Substitutions in a nanobody designed against ParE

Target, the plasmid stabilization system protein ParE from Gammaproteobacteria (possibly one domain of it): MRLKFTHESFNDLVRLREFIAEKNPSAAEKYARKLMSTIQNLIINPELGKILDEKPDVRELVAGNYIVRYSLRGDIIYILKVWHGKEYR

Starting nanobody, numbered sequentially along the chain: QVKLEESGGGLVQAGGSLRLSCAASGSTSSILFMGWFRQAPGKEREFVADIYWDDDSTYYADSVKGRFTIYRDNYKNTVYLQMNSLKPEDTAVYYCNASDIEYLKRYWGQGTQVTVSS

A model of the two together, with the target as the first chain:
Amino acid sequence: MRLKFTHESFNDLVRLREFIAEKNPSAAEKYARKLMSTIQNLIINPELGKILDEKPDVRELVAGNYIVRYSLRGDIIYILKVWHGKEYR
Amino acid sequence: QVKLEESGGGLVQAGGSLRLSCAASGSTSSILFMGWFRQAPGKEREFVADIYWDDDSTYYADSVKGRFTIYRDNYKNTVYLQMNSLKPEDTAVYYCNASDIEYLKRYWGQGTQVTVSS
């Protein structure tokens, strides 16, 4: 399995990092490493996220305070959206 | 760190063409997208085009589709923006951008001015 990020999901990751960095730049670097490590675990465990009822080819993984929306297509894991659990997404 | 150097801006009449270049140097192994944003006076910076570094797939803002073409030179870590059929509303500072997946950051060039006169 391989990861791919959409423009939206990359923008989400940058936005989330920048929100942390405004308050604590060193915490932002730890966030980036931890969240990416959690997303990379999907390479080994691609079905870890819950299937969405209305979109059966879309899954959501809860990773600490973050929600990762992704889909599986062949050998590719498409990261579609990422948000903090206190955001509407 | 990634360093970006832009070139190719200038003054052109409406209907004319320009080609922008951006060369990336430094730690480029984790670049995900490379491309262009622009900012007109009094407006927010907006996306123009980029290219996915792994497979060269391209993505364009609706306002430039069919007129602008982004492409890269794999040997030089350089991305180009061919801008055809330029309009006065394309007048802006154009910023090269490199999006880094390892650090979850965008790197920016200093900008190059594009001015399209009517």
């Amino acid at each position: 399995m391989r990861l791919k990020f959409t423009h939206e999901s990359f923008n989400d990751l940058v936005r989330l990092r920048e929100f942390i960095a405004e308050k604590n730049p060193s915490a932002a670097e730890k966030y980036a490493r931890k969240l990416m490590s959690t997303i990379q675990n999907l390479i080994i465990n691609p079905e870890l996220g819950k299937i969405l009822d209305e979109k059966p080819d879309v899954r959501e993984l809860v990773a600490g305070n973050y929600i990762v929306r992704y889909s599986l297509r062949g050998d590719i894991i498409y990261i579609l959206k990422v948000w903090h659990g206190k955001e509407y997404r | 760190q990634v360093k970006l150097e832009e070139s190719g801006g200038g003054l052109v009449q409406a209907g004319g063409s320009l080609r922008l270049s951006c060369a990336a140097s430094g730690s480029t192994s984790s670049i995900l997208f490379m491309g262009w944003f622009r900012q007109a006076p009094g407006k927010e910076r907006e996306f123009v085009a980029d290219i996915y570094w792994d497979d060269d797939s391209t993505y364009y803002a609706d306002s430039v589709k069919g007129r602008f073409t982004i492409y890269r030179d794999n040997y030089k870590n350089t991305v180009y923006l061919q801008m055809n059929s330029l309009k006065p509303e394309d007048t802006a500072v154009y910023y090269c951008n490199a999006s880094d997946i390892e650090y979850l950051k965008r790197y920016w060039g200093q900008g190059t001015q594009v001015t399209v006169s009517s």

All structures and binding effects described here are computed, and however plausible they look, none has been measured.

1. If L104G is applied to the starting binder, predicted binding drops sharply. Binder Leu104, in CDR3, lies against Leu13, Arg17 and Ala32 on the target's helices. Glycine leaves no side chain to cover that patch and makes the loop more flexible. The variant cannot be placed reliably on the target, which suggests that the leucine is an anchor. The starting design remains the parent.

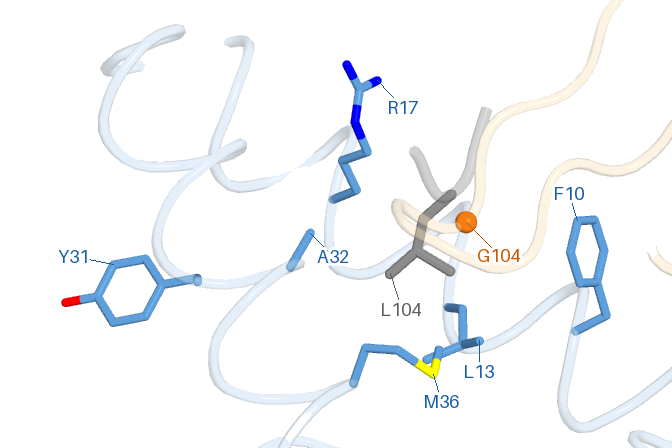
L104G beside target Leu13, Arg17 and Ala32, with the old side chain gray, the new one orange and target residues blue, as in all the close-ups. Only one of the repeated predictions is pictured each time, with dashes for its possible hydrogen bonds; the text goes by what most predictions agree on, which may be fewer bonds.

2. After K105F, the binder is predicted to hold the target more loosely than the parent does. Binder Lys105, in CDR3, rests against target Arg17 despite their shared positive charge. Phenylalanine removes that charge but only grazes target Phe10 and Val14. The lost contact with the arginine may matter more than any relief from repulsion. Lysine stays.

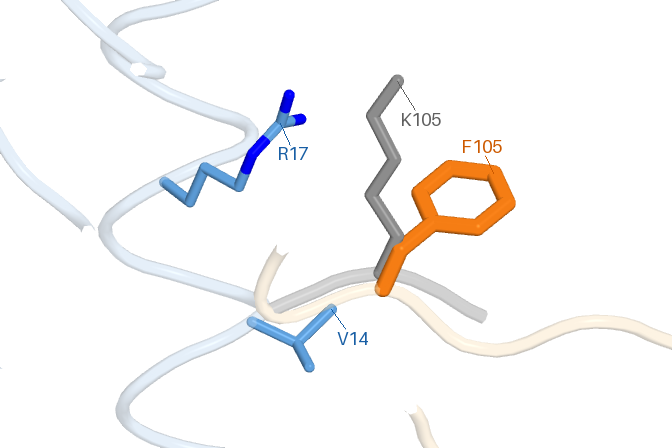
K105F with target Val14 and Arg17.

3. Variant L104E/K105E -> large predicted affinity loss. Both binder residues contact target Arg17 in the parent, so acids might seem suitable partners, yet no dependable binding mode emerges. Glu104 would also bring charge to the nonpolar target residues Leu13 and Ala32. That is a plausible cost, though this variant cannot separate the two substitutions. Neither is kept.

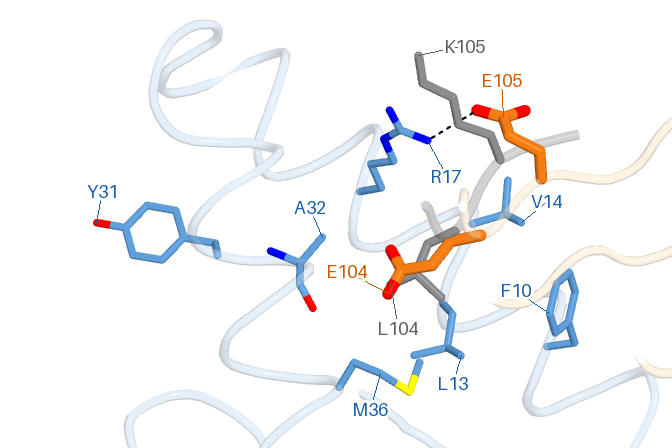
L104E/K105E with target Leu13, Val14, Arg17 and Ala32.

4. If L32A/S99L is applied, binding is expected to go down. In CDR1, binder Leu32 touches target Phe5 and Phe10, whereas alanine reaches only Phe10. In CDR3, Leu99 meets the same ring as the serine did, while binder Arg106 loses contact with it. Reduced coverage of these aromatic residues could explain the loss, but either substitution may be responsible. The parent is unchanged.

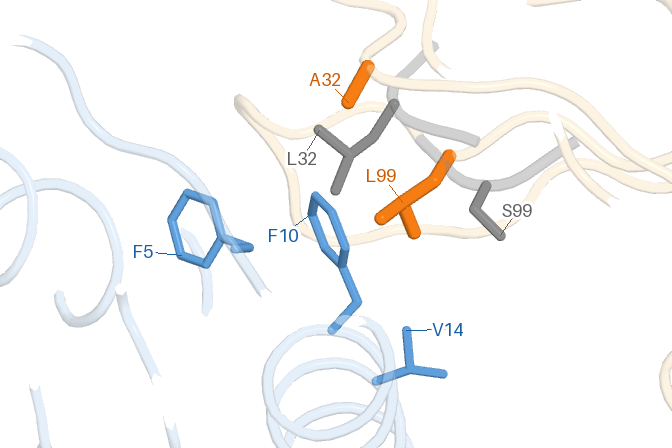
L32A/S99L with target Phe5, Phe10 and Val14.

5. After D56G/K105R, the modelled binder grips the target more tightly than the parent does. Binder position 56, in CDR2, makes no lasting contact as either aspartate or glycine. Arg105 lies against target Arg17 as the lysine did, with the same charge pairing, and binder Phe33 loses its contact with target Phe10. These contacts do not explain the gain or assign it to either substitution. This variant becomes the parent.

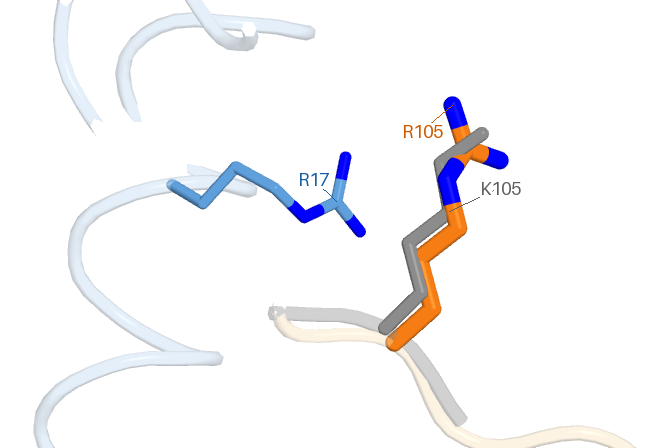
K105R with target Arg17.

6. Variant Y52R -> predicted affinity loss. Binder Tyr52, in CDR2, lies along target Lys4 and hydrogen-bonds to the backbone of target Phe5, both on a strand. Arginine keeps the hydrogen bond but replaces the ring contact with a positive charge near the lysine, a likely source of repulsion. Binder Leu104 also loses a backbone hydrogen bond to target Arg17, and contacts shift around target Phe10 and Val14. Tyrosine stays.

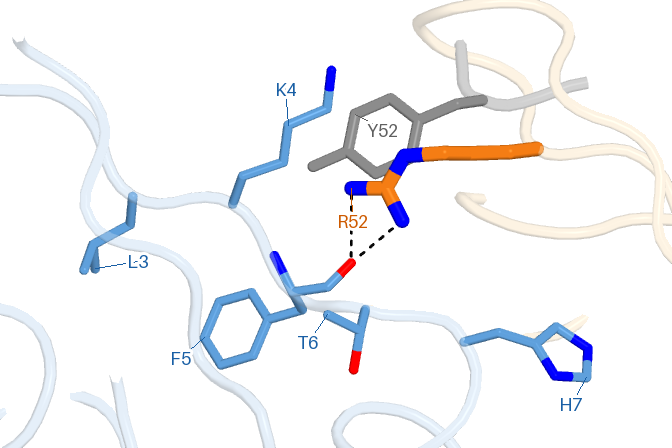
Y52R with target Lys4, Phe5, Thr6 and His7.

7. If Y103R is applied, predicted binding goes up. Binder Tyr103, in CDR3, hydrogen-bonds to target Arg17 through the backbone, an interaction that does not call for an aromatic side chain. The new arginine only brushes that residue and forms no clear new interaction, so the contacts leave the improvement unexplained. Y103R is carried forward in the new parent.

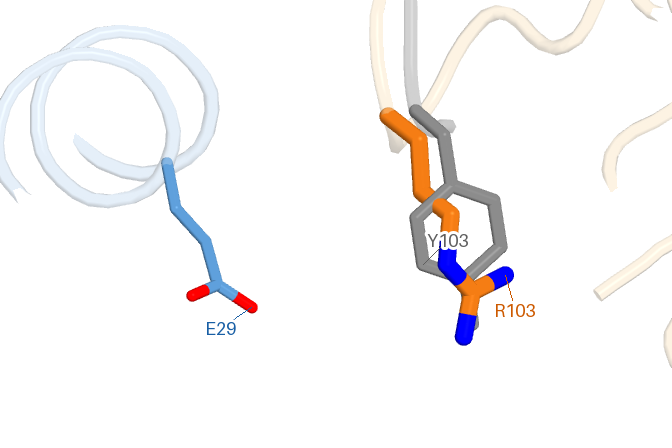
Y103R with target Glu29.

8. After F33E/I101T, the binder is predicted to hold on far more loosely than the parent does. Binder Phe33, in CDR1, covers target Thr6 and His7, while glutamate makes only glancing contact with His7. Binder Ile101, in CDR3, sits among target Phe5, Phe10 and Met36, and the smaller, more polar threonine retains only Met36. Binder Asp50 and Tyr59 also stop packing against the histidine. New contacts from binder Phe47 to target His7 and binder Asp55 to target Arg2 apparently do not compensate. Both substitutions remove nonpolar surface, so either could contribute, and neither is kept.

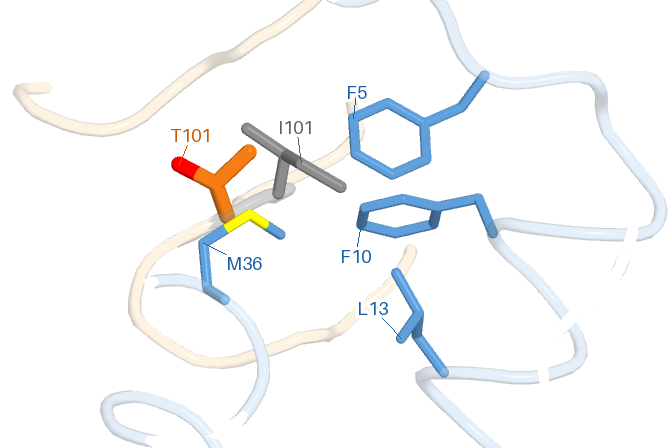
I101T with target Phe5, Phe10, Leu13 and Met36.

9. Variant S99A -> large predicted affinity loss. Binder residue 99 touches target Phe10 with or without its hydroxyl. The visible change is at binder Phe33, which gives up target Thr6 and picks up Phe10. So modest a rearrangement does not account for the size of the loss. Serine stays.

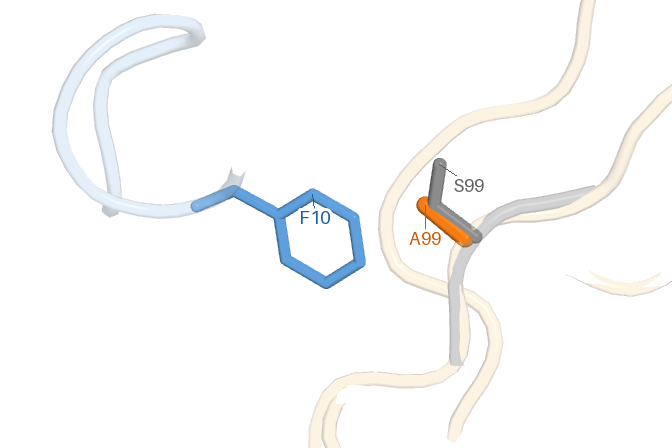
S99A with target Phe10.

10. If F33V/R105W is applied, computed binding falls steeply. Binder Trp105 still lies against target Arg17, now without a competing charge, but Val33 keeps no stable hold on the target. Binder Leu32 leaves target Phe10, and binder Asp50 and Tyr59 lose their packing with target His7. New contacts form with target Arg2, Lys4 and His7, including a salt bridge from binder Asp54 to the lysine. The disruption around His7 resembles variant 8 and points toward the missing ring at 33, although Trp105 may contribute. The parent stands.

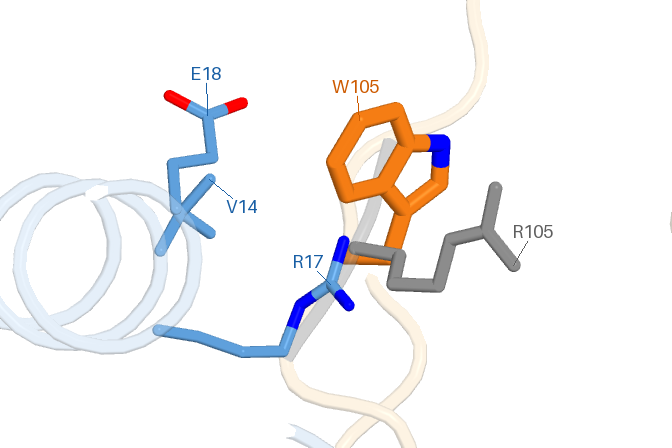
R105W with target Val14, Arg17 and Glu18.

11. After Y52R/Y59W, the predicted hold on the target is much weaker than the parent's. Binder Arg52 again brings positive charge near target Lys4, while Trp59, also in CDR2, contacts target His7 as the tyrosine did. In CDR1, binder Leu32 loses target Phe5 and Phe10, and binder Phe33 loses target Thr6. Y52R is unfavorable by itself in variant 6, but the parent differs, so the tryptophan's share is uncertain. Both tyrosines stay.

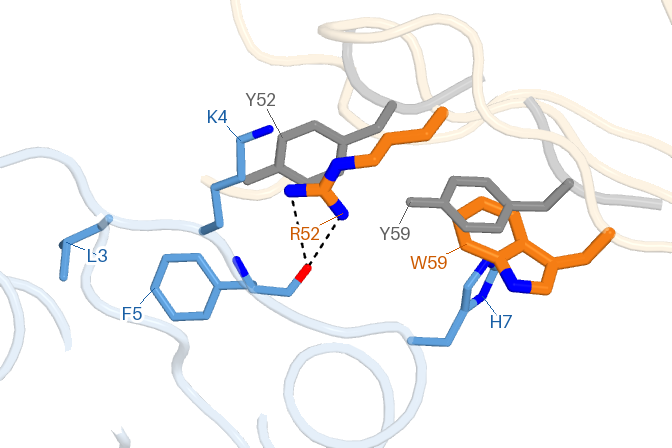
Y52R/Y59W with target Leu3, Lys4, Phe5 and His7.

12. Variant L104E -> large predicted affinity loss. In this parent, binder Leu104 contacts target Leu13, Arg17, Tyr31 and Ala32, with a backbone hydrogen bond to Arg17. With glutamate, the model finds no trustworthy arrangement of the complex. This substitution is therefore damaging even without the K105E of variant 3, probably because burying a carboxylate in a largely nonpolar site costs more than the nearby arginine can repay. It is discarded.

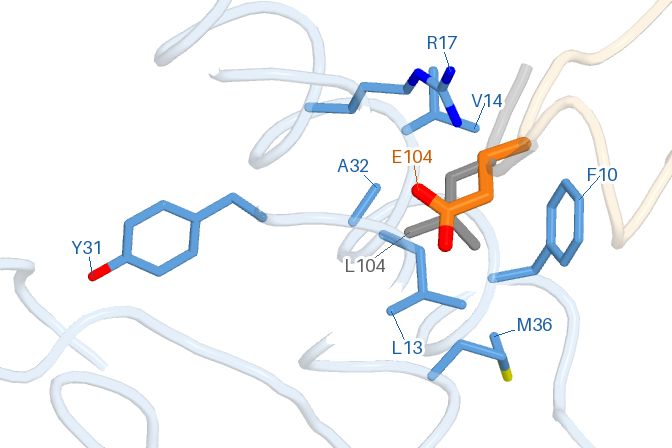
L104E with target Leu13, Arg17, Tyr31 and Ala32.

13. If D54S/L104I is applied, binding is predicted to go up. Binder position 54, in CDR2, has no persistent target contact before or after. Ile104 keeps target Leu13, Arg17 and Ala32 and the backbone hydrogen bond, gives up Tyr31, and adds Val14 and Met36. Isoleucine is as nonpolar as leucine but branches closer to the backbone, which may fit this site better. Neither substitution is tested alone, so the gain belongs to the pair, and both enter the new parent.

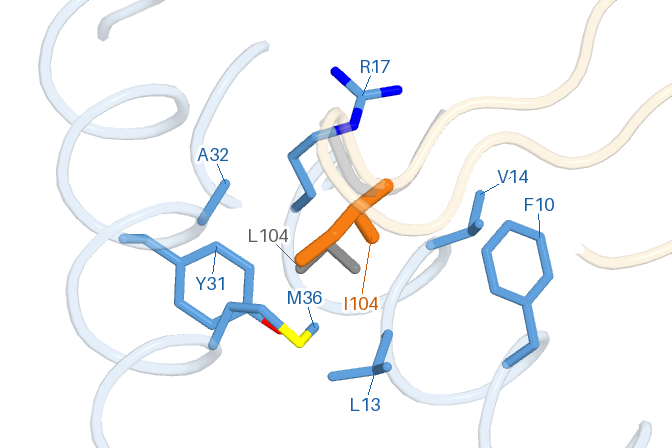
L104I with target Leu13, Val14, Arg17, Tyr31, Ala32 and Met36.

14. After I101F/R105P, the binder is expected to hold the target far more loosely than the parent does. The complex is too uncertain to assign new contacts. Phenylalanine may crowd the space that binder Ile101 occupies among target Phe5, Phe10 and Met36. Proline removes the long binder side chain that meets target Arg17 and constrains the backbone next to Ile104. Either could disturb CDR3, and neither is kept.

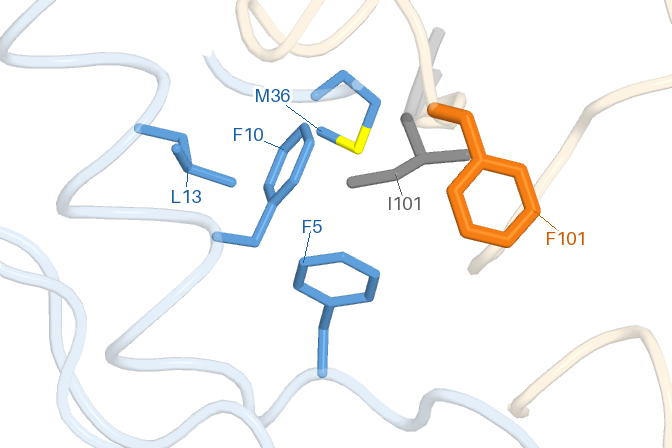
I101F, with the variant laid onto the parent's pose, beside target Phe5, Phe10, Leu13 and Met36.

15. Variant F33D -> large predicted affinity loss. The short, charged aspartate does not maintain the ring's contacts with target Thr6 and His7. Binder Asp50 loses its hydrogen bond to His7, Tyr59 leaves that histidine, and Ile101 leaves target Phe10. Binder Phe37 and Arg106 now reach His7, and binder Asp55 pairs with target Arg2, suggesting a shifted interface. Together with variants 8 and 10, this single substitution implies that Phe33 helps seat its neighbors around the histidine. Phenylalanine stays.

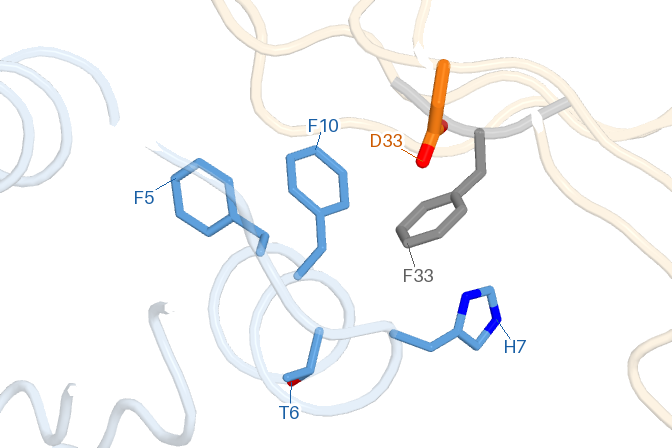
F33D with target Phe5, Thr6, His7 and Phe10.

16. If R106Q is applied, predicted binding stays roughly flat. Binder Arg106, in CDR3, leans on target Phe10 and hydrogen-bonds to target Asn11. Glutamine keeps the ring contact and loses the hydrogen bond, so that bond and the positive charge seem to contribute little. The parent keeps its arginine.

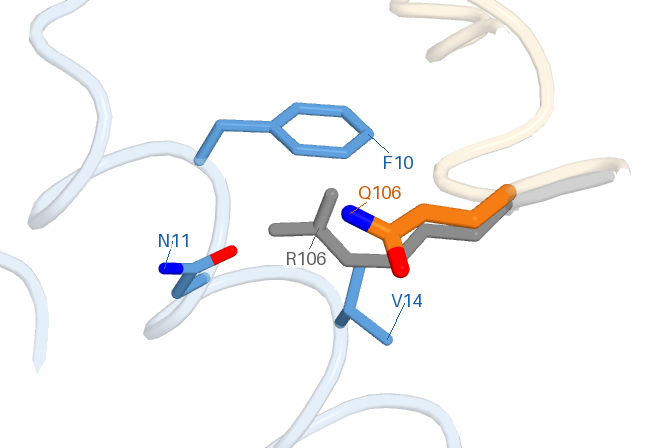
R106Q with target Phe10, Asn11 and Val14.

17. After S99A/R105K, the modelled binder holds on about as tightly as the parent does. Binder Ala99 still touches target Phe10. Lys105 stays near target Arg17 without packing against it, and the backbone hydrogen bond to that arginine passes from binder Ile104 to Arg103. The large S99A penalty of variant 9 does not recur, so it may depend on the surrounding sequence. The parent is retained.

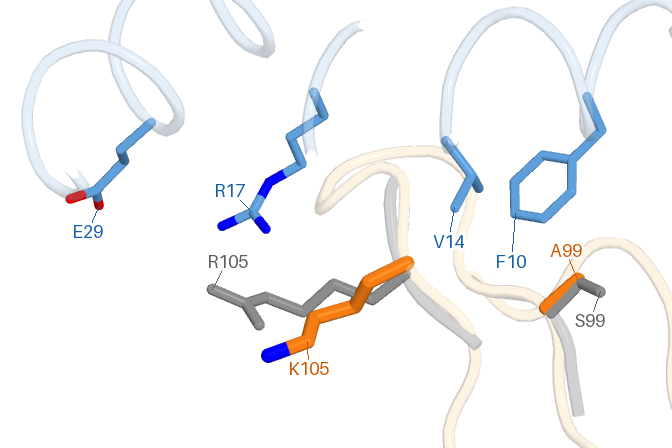
S99A/R105K with target Phe10, Val14, Arg17 and Glu29.

18. Variant R105K -> predicted affinity parity. Binder Lys105 rests against target Arg17 much as the arginine does, and the two long, basic side chains appear interchangeable here. This cautions against crediting K105R for the gain in variant 5, though the background has since changed. Arg105 stays.

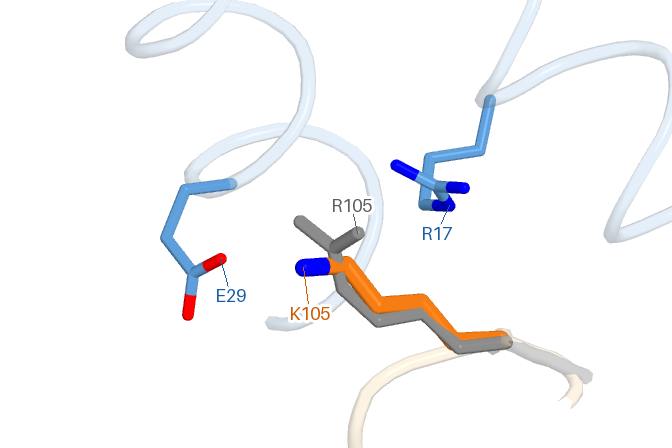
R105K with target Arg17 and Glu29.

The best design overall is variant 13, which carries D54S/D56G/Y103R/L104I/K105R. It is predicted to bind far better than the starting nanobody, with a confidently modelled interface.

Final sequence: QVKLEESGGGLVQAGGSLRLSCAASGSTSSILFMGWFRQAPGKEREFVADIYWSDGSTYYADSVKGRFTIYRDNYKNTVYLQMNSLKPEDTAVYYCNASDIERIRRYWGQGTQVTVSS

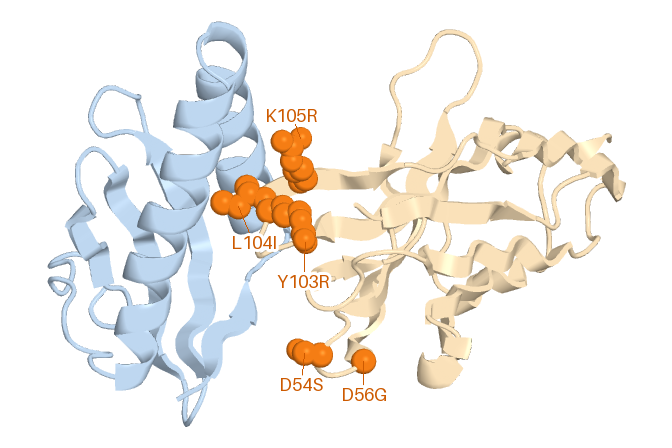
The final complex, with the target pale blue, the binder pale orange and the side chains that differ from the start as orange spheres.

On the target's helices, the predictions favor branched, nonpolar side chains from CDR3. Binder position 104 takes isoleucine or leucine against target Leu13, Arg17 and Ala32, and glycine or glutamate should be avoided there. Binder Ile101 and Leu32 cover target Phe5 and Phe10, with Ile101 also reaching Met36. Both look worth keeping, although they are changed only alongside other residues. Serine is the safest choice at binder position 99, beside target Phe10.

Around target His7, the predictions favor the ring of binder Phe33, supported by Asp50 and Tyr59, and disfavor an acid or a small side chain in its place. Target Lys4 is served by binder Tyr52, a salt bridge from Asp55 and a hydrogen bond from Ser57. Positive charge at binder position 52 is best avoided.

Charge matching alone is a poor guide near target Arg17. The predictions accept lysine or arginine at binder position 105, disfavor phenylalanine there, and prefer arginine to tyrosine at 103 for reasons the contacts do not show. Binder position 106 tolerates glutamine. Above all, the modelled interface favors keeping the nonpolar contacts of binder Phe33, Ile101 and Ile104.